Interviewer: What is the starting design, and how does it sit?

Designer: It is a nanobody facing a largely helical surface of the Rgg C-terminal domain-containing protein, an HTH-type transcriptional regulator from Lactobacillus helveticus. All structures and binding outcomes here are computational estimates, and none has been measured.

Interviewer: The target sequence is: MTVSNFSIENHINRQNWHSLLLEAILNAIFALLKMKQLDKAKELVDGFYTMKFNENFIVEQIRINFMTSLIQYTSTKDKSEIQSQLLSIKNLGLDHLYNDLKFAANQIFSLY

The starting nanobody, numbered sequentially rather than by an antibody scheme, is: EVQLVESGGGLVQAGGSLRLSCVASGITISNKILAWYRQPPGNERDWVATIYVFGTNYADSVKGRFTVSRDNAKNTLYLQMNSLEPEDTATYYCWDWSTDIWGQGTLVTVSS

Predicted complex (target, then binder):
């Protein structure tokens, strides 16, 4: 086993742990939305913003803002902010994220 | 207990500027998600802008002309509106994402 392989595994594990934690919270927020447990979803959003959060987690910042706009839609029934965010994500060239979030939004639109 | 009070609306000529204020009580607006909506006469309420914990988002129709900001010391959300157009005529509302509470609104009339 080489030193470079060990270093890559440690780096991946540390970044993956932080990324996996943030991703798990984001997935839980969406699951709560699908279950129509809005108060709990809002609590997790608030909790997400209390975590140490830096600019290196740009995809997570995009996703949390998107989740908050989905929750906002459940109250306002206004899709405009969600559509604006999807356009911005597409213009950034984040095609996989765009497709995932567009699919998630369509699920919420059908449920609410 | 929680209240949002908008002010700063009025009559302004096209091309002019206004700054709207939304003073919050019963909540602290720092690190909160807040939005501006507007309701044109005889129409549905439309999204204008959202301020997140990190970042802002704007409706395409106001992007580049309007700026949302907050002053944590005064517990106040602002909407700076520049290059106003007659189509901006509406009652403007602030909204708190976490409590789902709306203000009473402030009327903006843009004359041509």
């Amino acid at each position: 086993m080489t030193v470079s392989n060990f270093s890559i595994e440690n780096h991946i594990n540390r970044q993956n742990w932080h990324s996996l934690l943030l991703e798990a919270i984001l997935n839980a927020i969406f699951a709560l939305l699908k279950m129509k447990q809005l108060d709990k979803a809002k609590e997790l959003v608030d909790g997400f913003y209390t975590m140490k959060f830096n600019e290196n987690f740009i995809v997570e910042q995009i996703r949390i803002n998107f989740m908050t706009s989905l929750i906002q839609y459940t109250s306002t029934k206004d899709k405009s902010e969600i559509q604006s965010q999807l356009l911005s994500i597409k213009n950034l060239g984040l095609d996989h994220l765009y497709n995932d979030l567009k699919f998630a939004a369509n699920q919420i639109f059908s449920l609410y | 207990e929680v209240q949002l009070v908008e002010s700063g609306g009025g009559l302004v000529q096209a091309g002019g500027s206004l700054r709207l204020s939304c003073v919050a009580s019963g909540i602290t607006i720092s690190n909160k998600i807040l939005a501006w909506y507007r309701q044109p006469p005889g129409n549905e309420r439309d999204w204008v802008a959202t301020i997140y914990v990190f970042g802002t988002n704007y409706a395409d129709s106001v992007k580049g002309r309007f700026t949302v900001s907050r002053d944590n010391a005064k517990n106040t959300l602002y909407l700076q509106m520049n290059s106003l157009e007659p189509e901006d005529t509406a009652t403007y509302y602030c909204w708190d994402w976490s409590t789902d509470i709306w203000g009473q609104g402030t009327l903006v009339t843009v004359s041509s």

Which parts meet?

Designer: The binder's I33 in CDR1, with V53 and F54 in CDR2, gathers around target Y49. Binder T50, Y52 and N57 form hydrogen bonds along the target's E81 to Q85 stretch. CDR3 lays W95 and W97 against target Q72, while framework residues Y37 and W47 cover the area near target T76 and D78.

Interviewer: What does the binder mutation Y52D do?

Designer: It brings a large predicted loss. In the parent, the best design so far, this tyrosine rests against target N65 and hydrogen-bonds to E81 and Q85. Aspartate removes the ring and puts a negative charge near E81, either of which could explain why no reliable pose emerges.

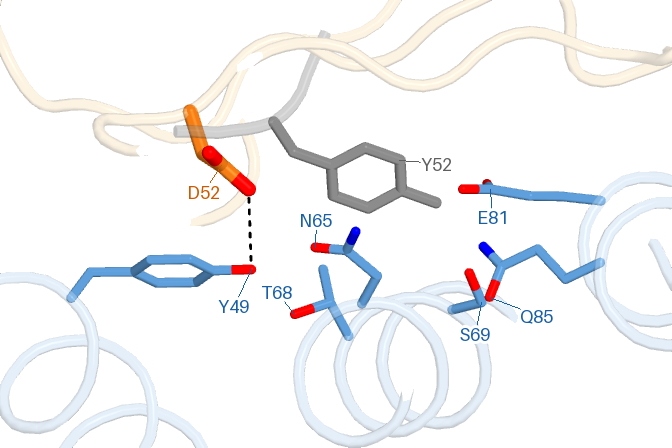
Y52D near target N65, E81 and Q85, with the old side chain gray, the new one orange and target residues blue. Here and below, any dashes link polar atoms that lie close in one sampled model; some don't hold up in repeat predictions, and the text doesn't count them.

Interviewer: And F54K?

Designer: Predicted binding is essentially unchanged, so the parent stays. Lysine gives up phenylalanine's packing on target Y49 and F53, but lies against Q61 and keeps the backbone hydrogen bond to N65. That exchange appears roughly even.

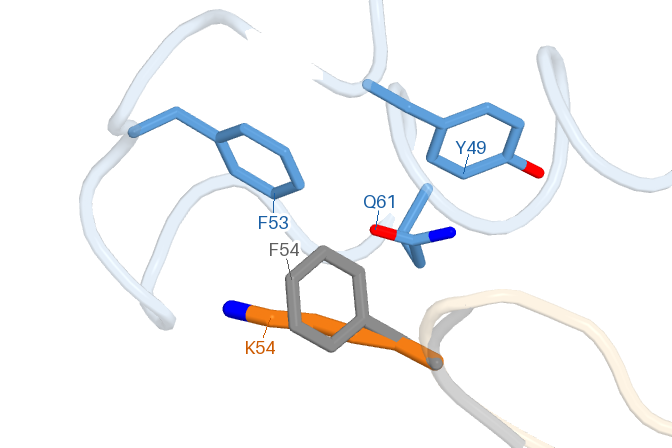
F54K with target Y49, F53 and Q61.

Interviewer: How does V53F fare?

Designer: It is predicted to bind far worse. The compact valine leans on target Y49, whereas the phenylalanine variant has no dependable placement. There may be too little room for a ring.

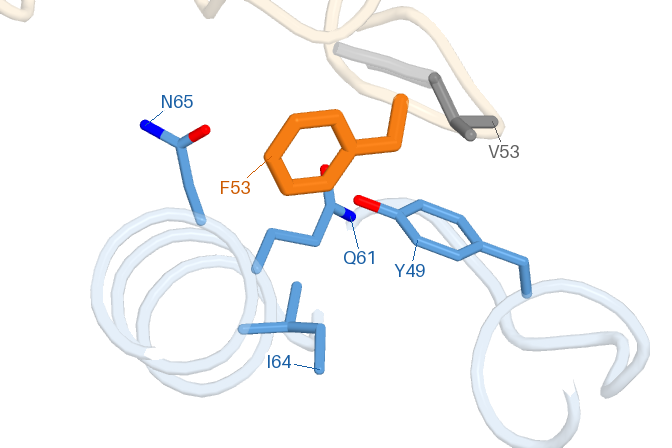
V53F with target Y49, Q61, I64 and N65.

Interviewer: What about F54W together with T99R?

Designer: The pair is predicted to weaken binding sharply. F54 lies against target Y49 and F53, while T99 in CDR3 has no consistent contact. With a larger ring and an added positive charge, the complex becomes uncertain, and neither mutation can be singled out.

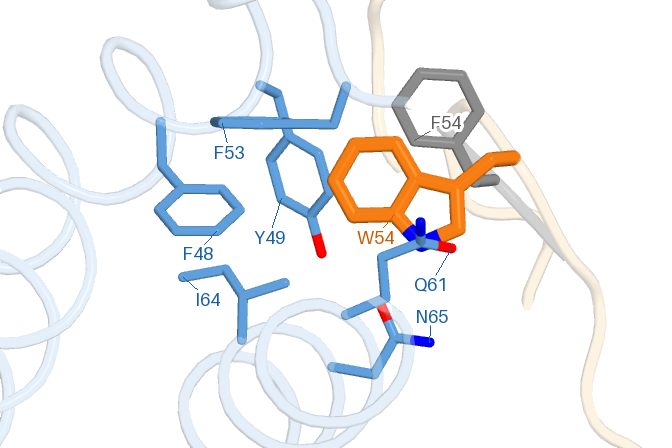
F54W with target F48, Y49, F53, Q61, I64 and N65.

Interviewer: What happens with V53L?

Designer: That is a large predicted loss, with no trustworthy pose. Leucine is hydrophobic like valine, but longer and branched farther from the backbone. Greasiness alone seems insufficient beside target Y49.

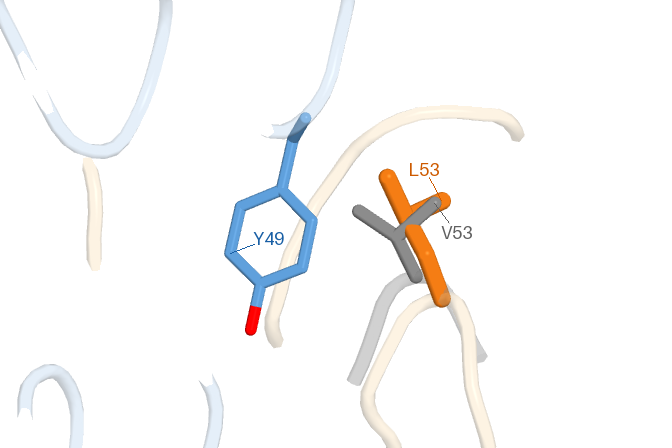
V53L beside target Y49.

Interviewer: And Y52H with F54G?

Designer: This variant is predicted to bind much worse, and its placement is unresolved. Histidine shortens the side chain that reaches target E81 and Q85. Glycine removes the ring against target Y49 and may loosen CDR2. Either or both could be responsible.

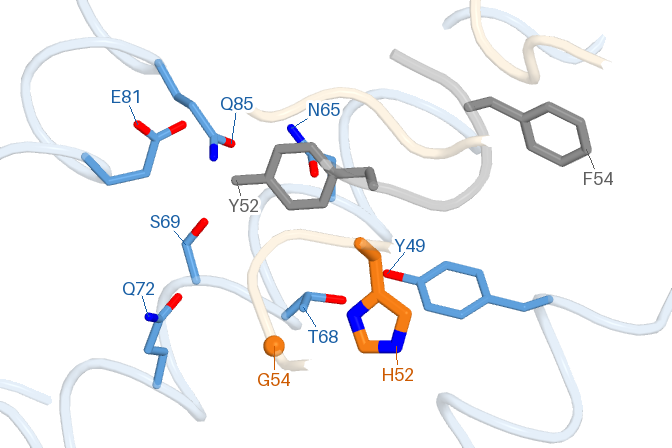
Y52H and F54G with target Y49, N65, T68, E81 and Q85.

Interviewer: What does S98V do in CDR3?

Designer: It is predicted to weaken binding greatly, leaving no convincing pose. Serine only grazes target K42, so lost contacts hardly explain this. A branched hydrophobic group may suit the loop or its charged surroundings poorly.

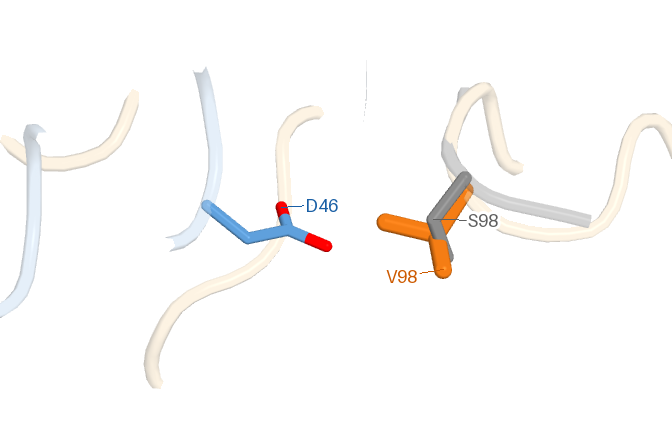
S98V laid onto the parent's pose, near target D46.

Interviewer: How about W97D?

Designer: The predicted loss is large. Tryptophan spreads across target K42, V45, T68, I71 and Q72, and its backbone hydrogen-bonds to K42. Aspartate could in principle pair with that lysine, but cannot cover the same surface, which probably explains the lack of a reliable pose.

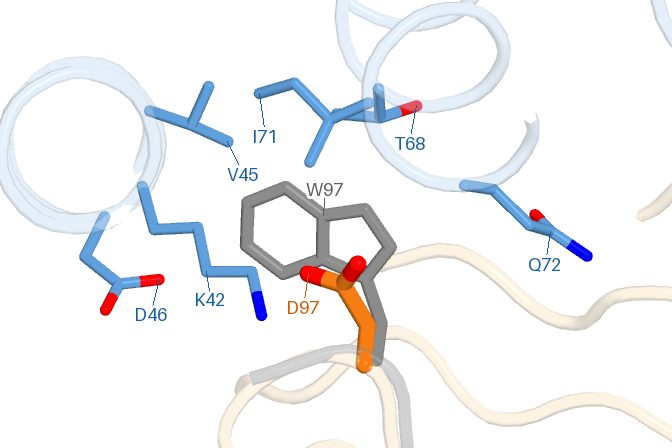
W97D laid onto the parent's pose, with target K42, V45, T68, I71 and Q72.

Interviewer: What comes of I33V with F54W?

Designer: They give a predicted gain and become the new parent. Valine keeps isoleucine's packing on target Y49 and T68. Tryptophan retains the contacts with target Y49, F53 and N65 and extends to F48, Q61 and I64. Broader coverage of this largely hydrophobic patch is a plausible cause, but F54W also appears in the losing pair with T99R, so it cannot take the credit alone.

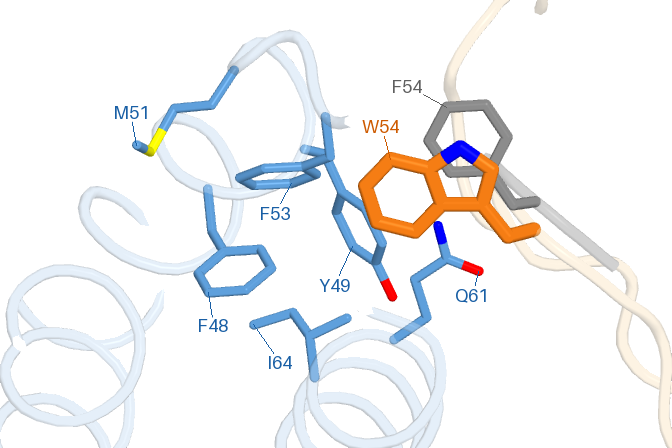
F54W with target F48, Y49, F53, Q61 and I64.

Interviewer: On that parent, what about Y52I and S98W?

Designer: Together they are predicted to bind far worse, without a credible pose. Isoleucine lacks the ring and hydroxyl of Y52, which in this parent also hydrogen-bonds to target S69. Tryptophan adds bulk where serine just brushes target K42 and D46. Their effects cannot be separated.

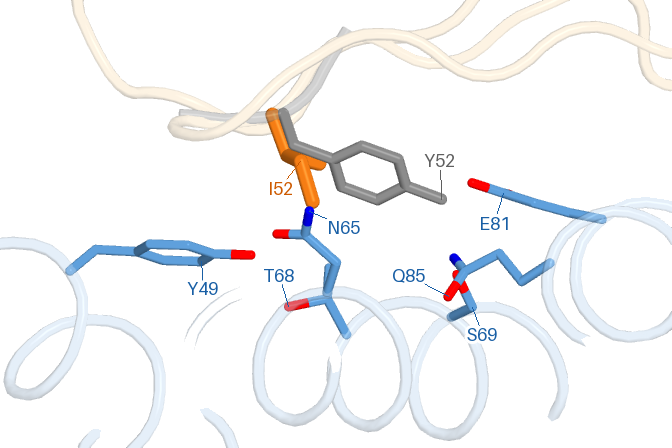
Y52I laid onto the parent's pose, with target N65, S69, E81 and Q85.

Interviewer: And W95S?

Designer: A large predicted loss follows, and the pose is no longer dependable. W95 rests on target Q72, a modest contact for such an effect. Its ring may also support the shape of CDR3, which little serine could not do.

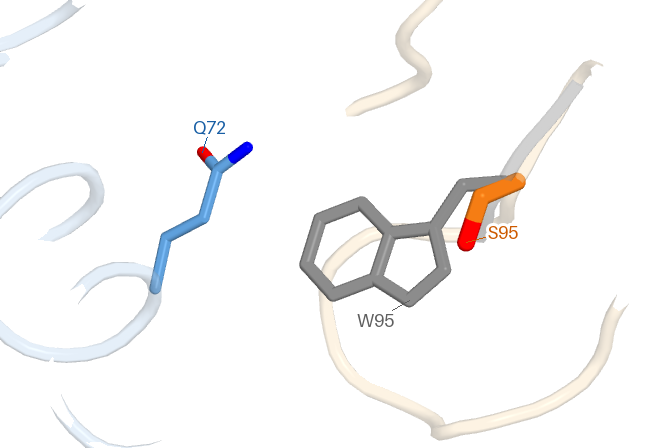
W95S laid onto the parent's pose, beside target Q72.

Interviewer: What does Y52F do?

Designer: It leaves predicted binding about level, and the parent is retained. Removing the hydroxyl ends the hydrogen bonds to target S69, E81 and Q85, yet the ring sits against N65, T68 and E81. Set beside Y52D, this suggests that the ring matters more than those bonds.

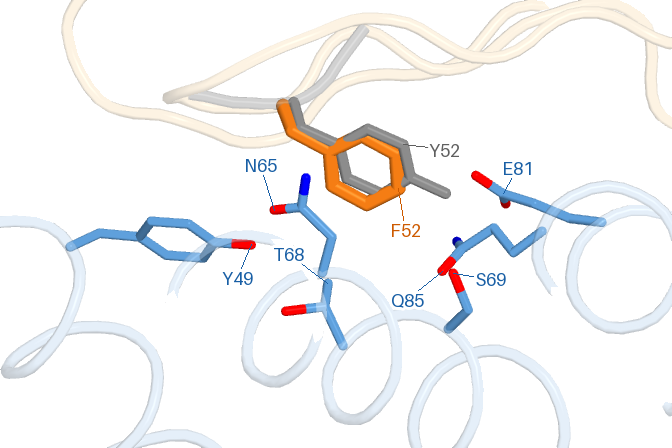
Y52F with target N65, T68, S69, E81 and Q85.

Interviewer: How do Y52T and S98D fare together?

Designer: They are predicted to weaken binding severely, with no clear placement. Threonine offers a hydroxyl but not the ring that lies on target N65, and aspartate brings negative charge near target D46. Both are plausible liabilities, though neither is isolated.

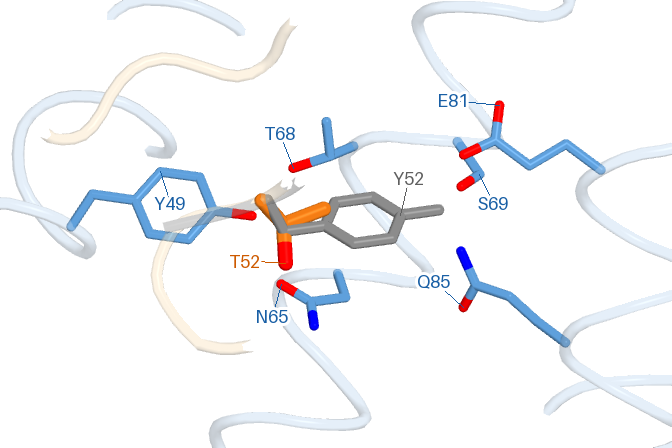
Y52T laid onto the parent's pose, with target N65, S69, E81 and Q85.

Interviewer: What does V53L do now that the parent carries V33 and W54?

Designer: It is a predicted loss, though smaller than before. The complex holds a pose, and leucine touches target Y49 just as valine does. The contacts do not explain the drop, but it fits a preference for a compact side chain.

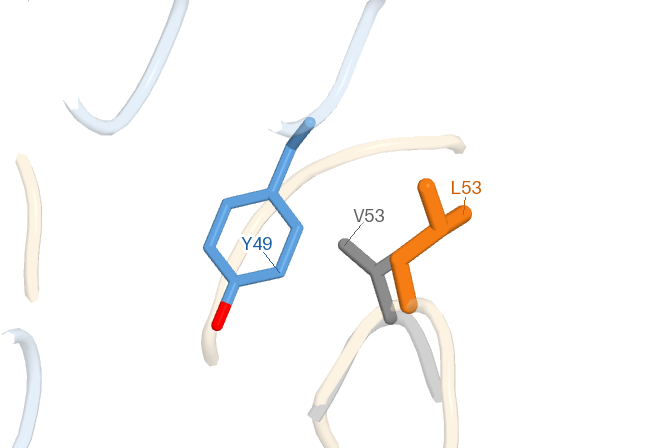
V53L next to target Y49.

Interviewer: And W97N with D100Y?

Designer: That variant is predicted to bind worse, and it adopts a different pose. Position 97 leaves the target's V45, T68 and I71 patch, with asparagine hydrogen-bonding to N65 instead. Position 100 trades its hydrogen bond to target S75 for packing on I62 and S88. These new contacts belong to a repositioned binder, so they say little about local fit.

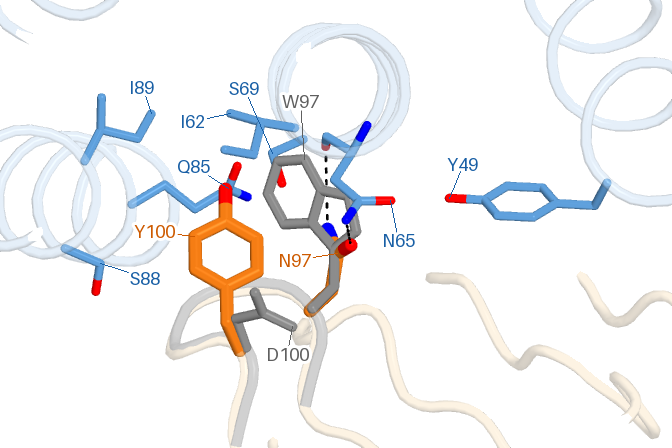
W97N and D100Y, with the parent laid onto the new pose, near target I62, N65 and S88.

Interviewer: What about D100E?

Designer: It is predicted to strengthen binding, and it is carried forward. Glutamate keeps aspartate's hydrogen bond to target S75 and adds a salt bridge to K42, presumably because the extra methylene lets the same charge reach farther. The backbone of binder S98 also gains a hydrogen bond to K42.

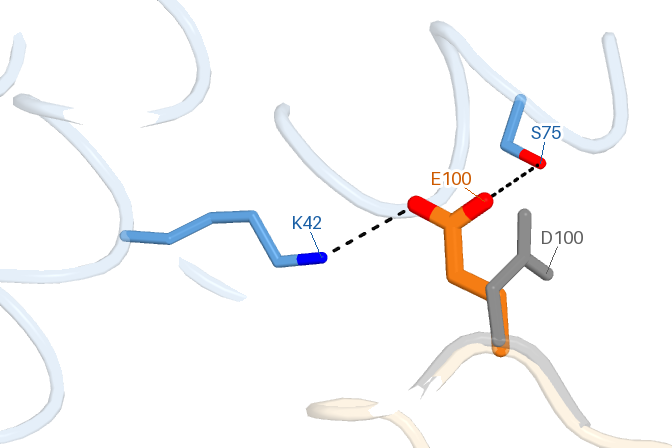
D100E with target K42 and S75.

Interviewer: And S98K on top of that?

Designer: This is a predicted gain, making it the parent. Lysine preserves the backbone bond to target K42, lies along K42 and D46, and forms a salt bridge with D46. A flexible, positive side chain seems to suit this spot in a way valine does not. Elsewhere, binder N57 gains a hydrogen bond to the backbone of target E81.

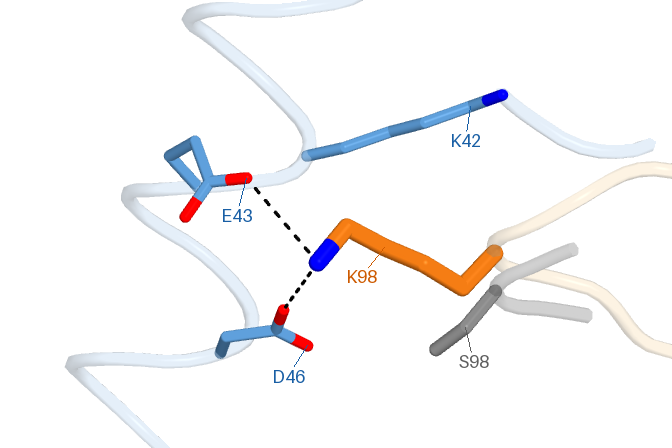
S98K with target K42, E43 and D46.

Interviewer: What happens with N57F and T99R?

Designer: There is no appreciable change in predicted binding, so the parent stands. Phenylalanine swaps asparagine's hydrogen bonds to target E81 and S84 for packing on Q85, while arginine, like threonine, finds no lasting partner. Other contacts reshuffle: binder Y37 and W95 let go of target Q72, Y52 switches a hydrogen bond from S69 to Q72, and W47 gains one to E81.

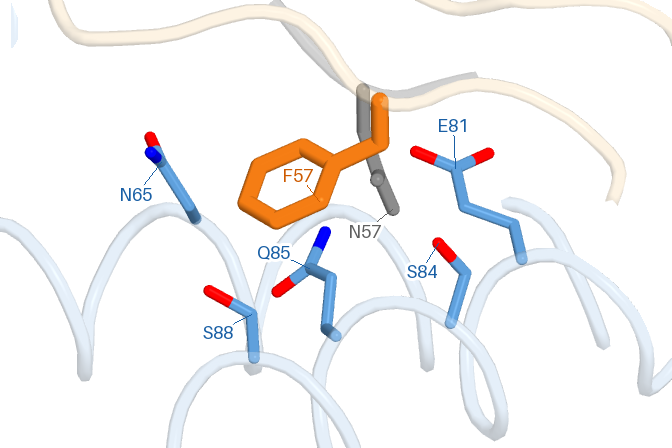
N57F with target E81, S84 and Q85.

Interviewer: And N57F alone?

Designer: It is predicted to bind about as well as the parent and is not adopted. The ring again settles on target Q85 in place of the hydrogen bonds. Binder W47 and Y52 gain contacts with target E81, and Y52 loses its bond to S69. These trades seem to cancel, and the comparison suggests T99R makes little net difference on this parent.

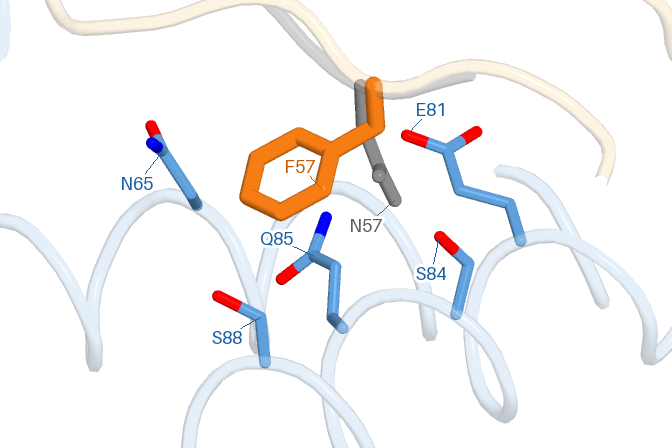
N57F near target N65, E81, S84, Q85 and S88.

Interviewer: Which design is best overall?

Designer: The one carrying I33V, F54W, S98K and D100E. It is predicted to bind far better than the start, with a confidently modelled interface.

Its sequence is: EVQLVESGGGLVQAGGSLRLSCVASGITISNKVLAWYRQPPGNERDWVATIYVWGTNYADSVKGRFTVSRDNAKNTLYLQMNSLEPEDTATYYCWDWKTEIWGQGTLVTVSS

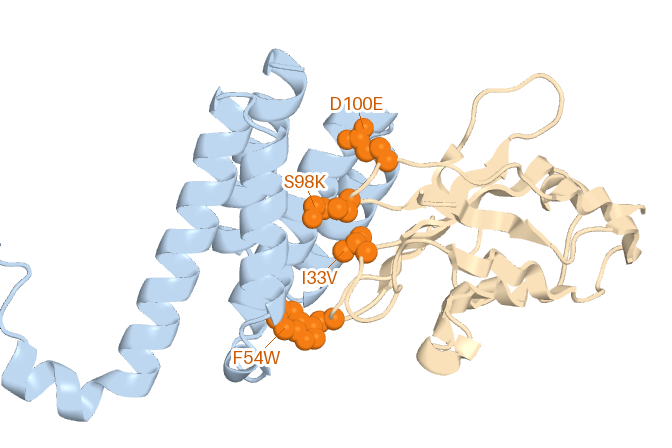
The final complex, with the target pale blue, the binder pale orange and side chains that differ from the start as orange spheres.

Interviewer: So what does this target want from a binder?

Designer: The predictions favor an aromatic core with well-placed charges beside it. The binder's W97 covers target V45, T68 and I71, W95 meets Q72, and position 52 does best with tyrosine or phenylalanine against N65. Around target Y49, they favor a compact valine at binder position 53 and the pairing of V33 with W54, although position 54 also tolerates lysine. In CDR3, they favor lysine at 98 for target D46 and glutamate at 100 for target K42 and S75. Binder Y37, W47 and T50 contribute contacts but are never varied, and position 57 accepts asparagine or phenylalanine.

The predictions argue against enlarging binder position 53, putting valine at 98, or replacing the rings at 52, 95 and 97 with small polar side chains.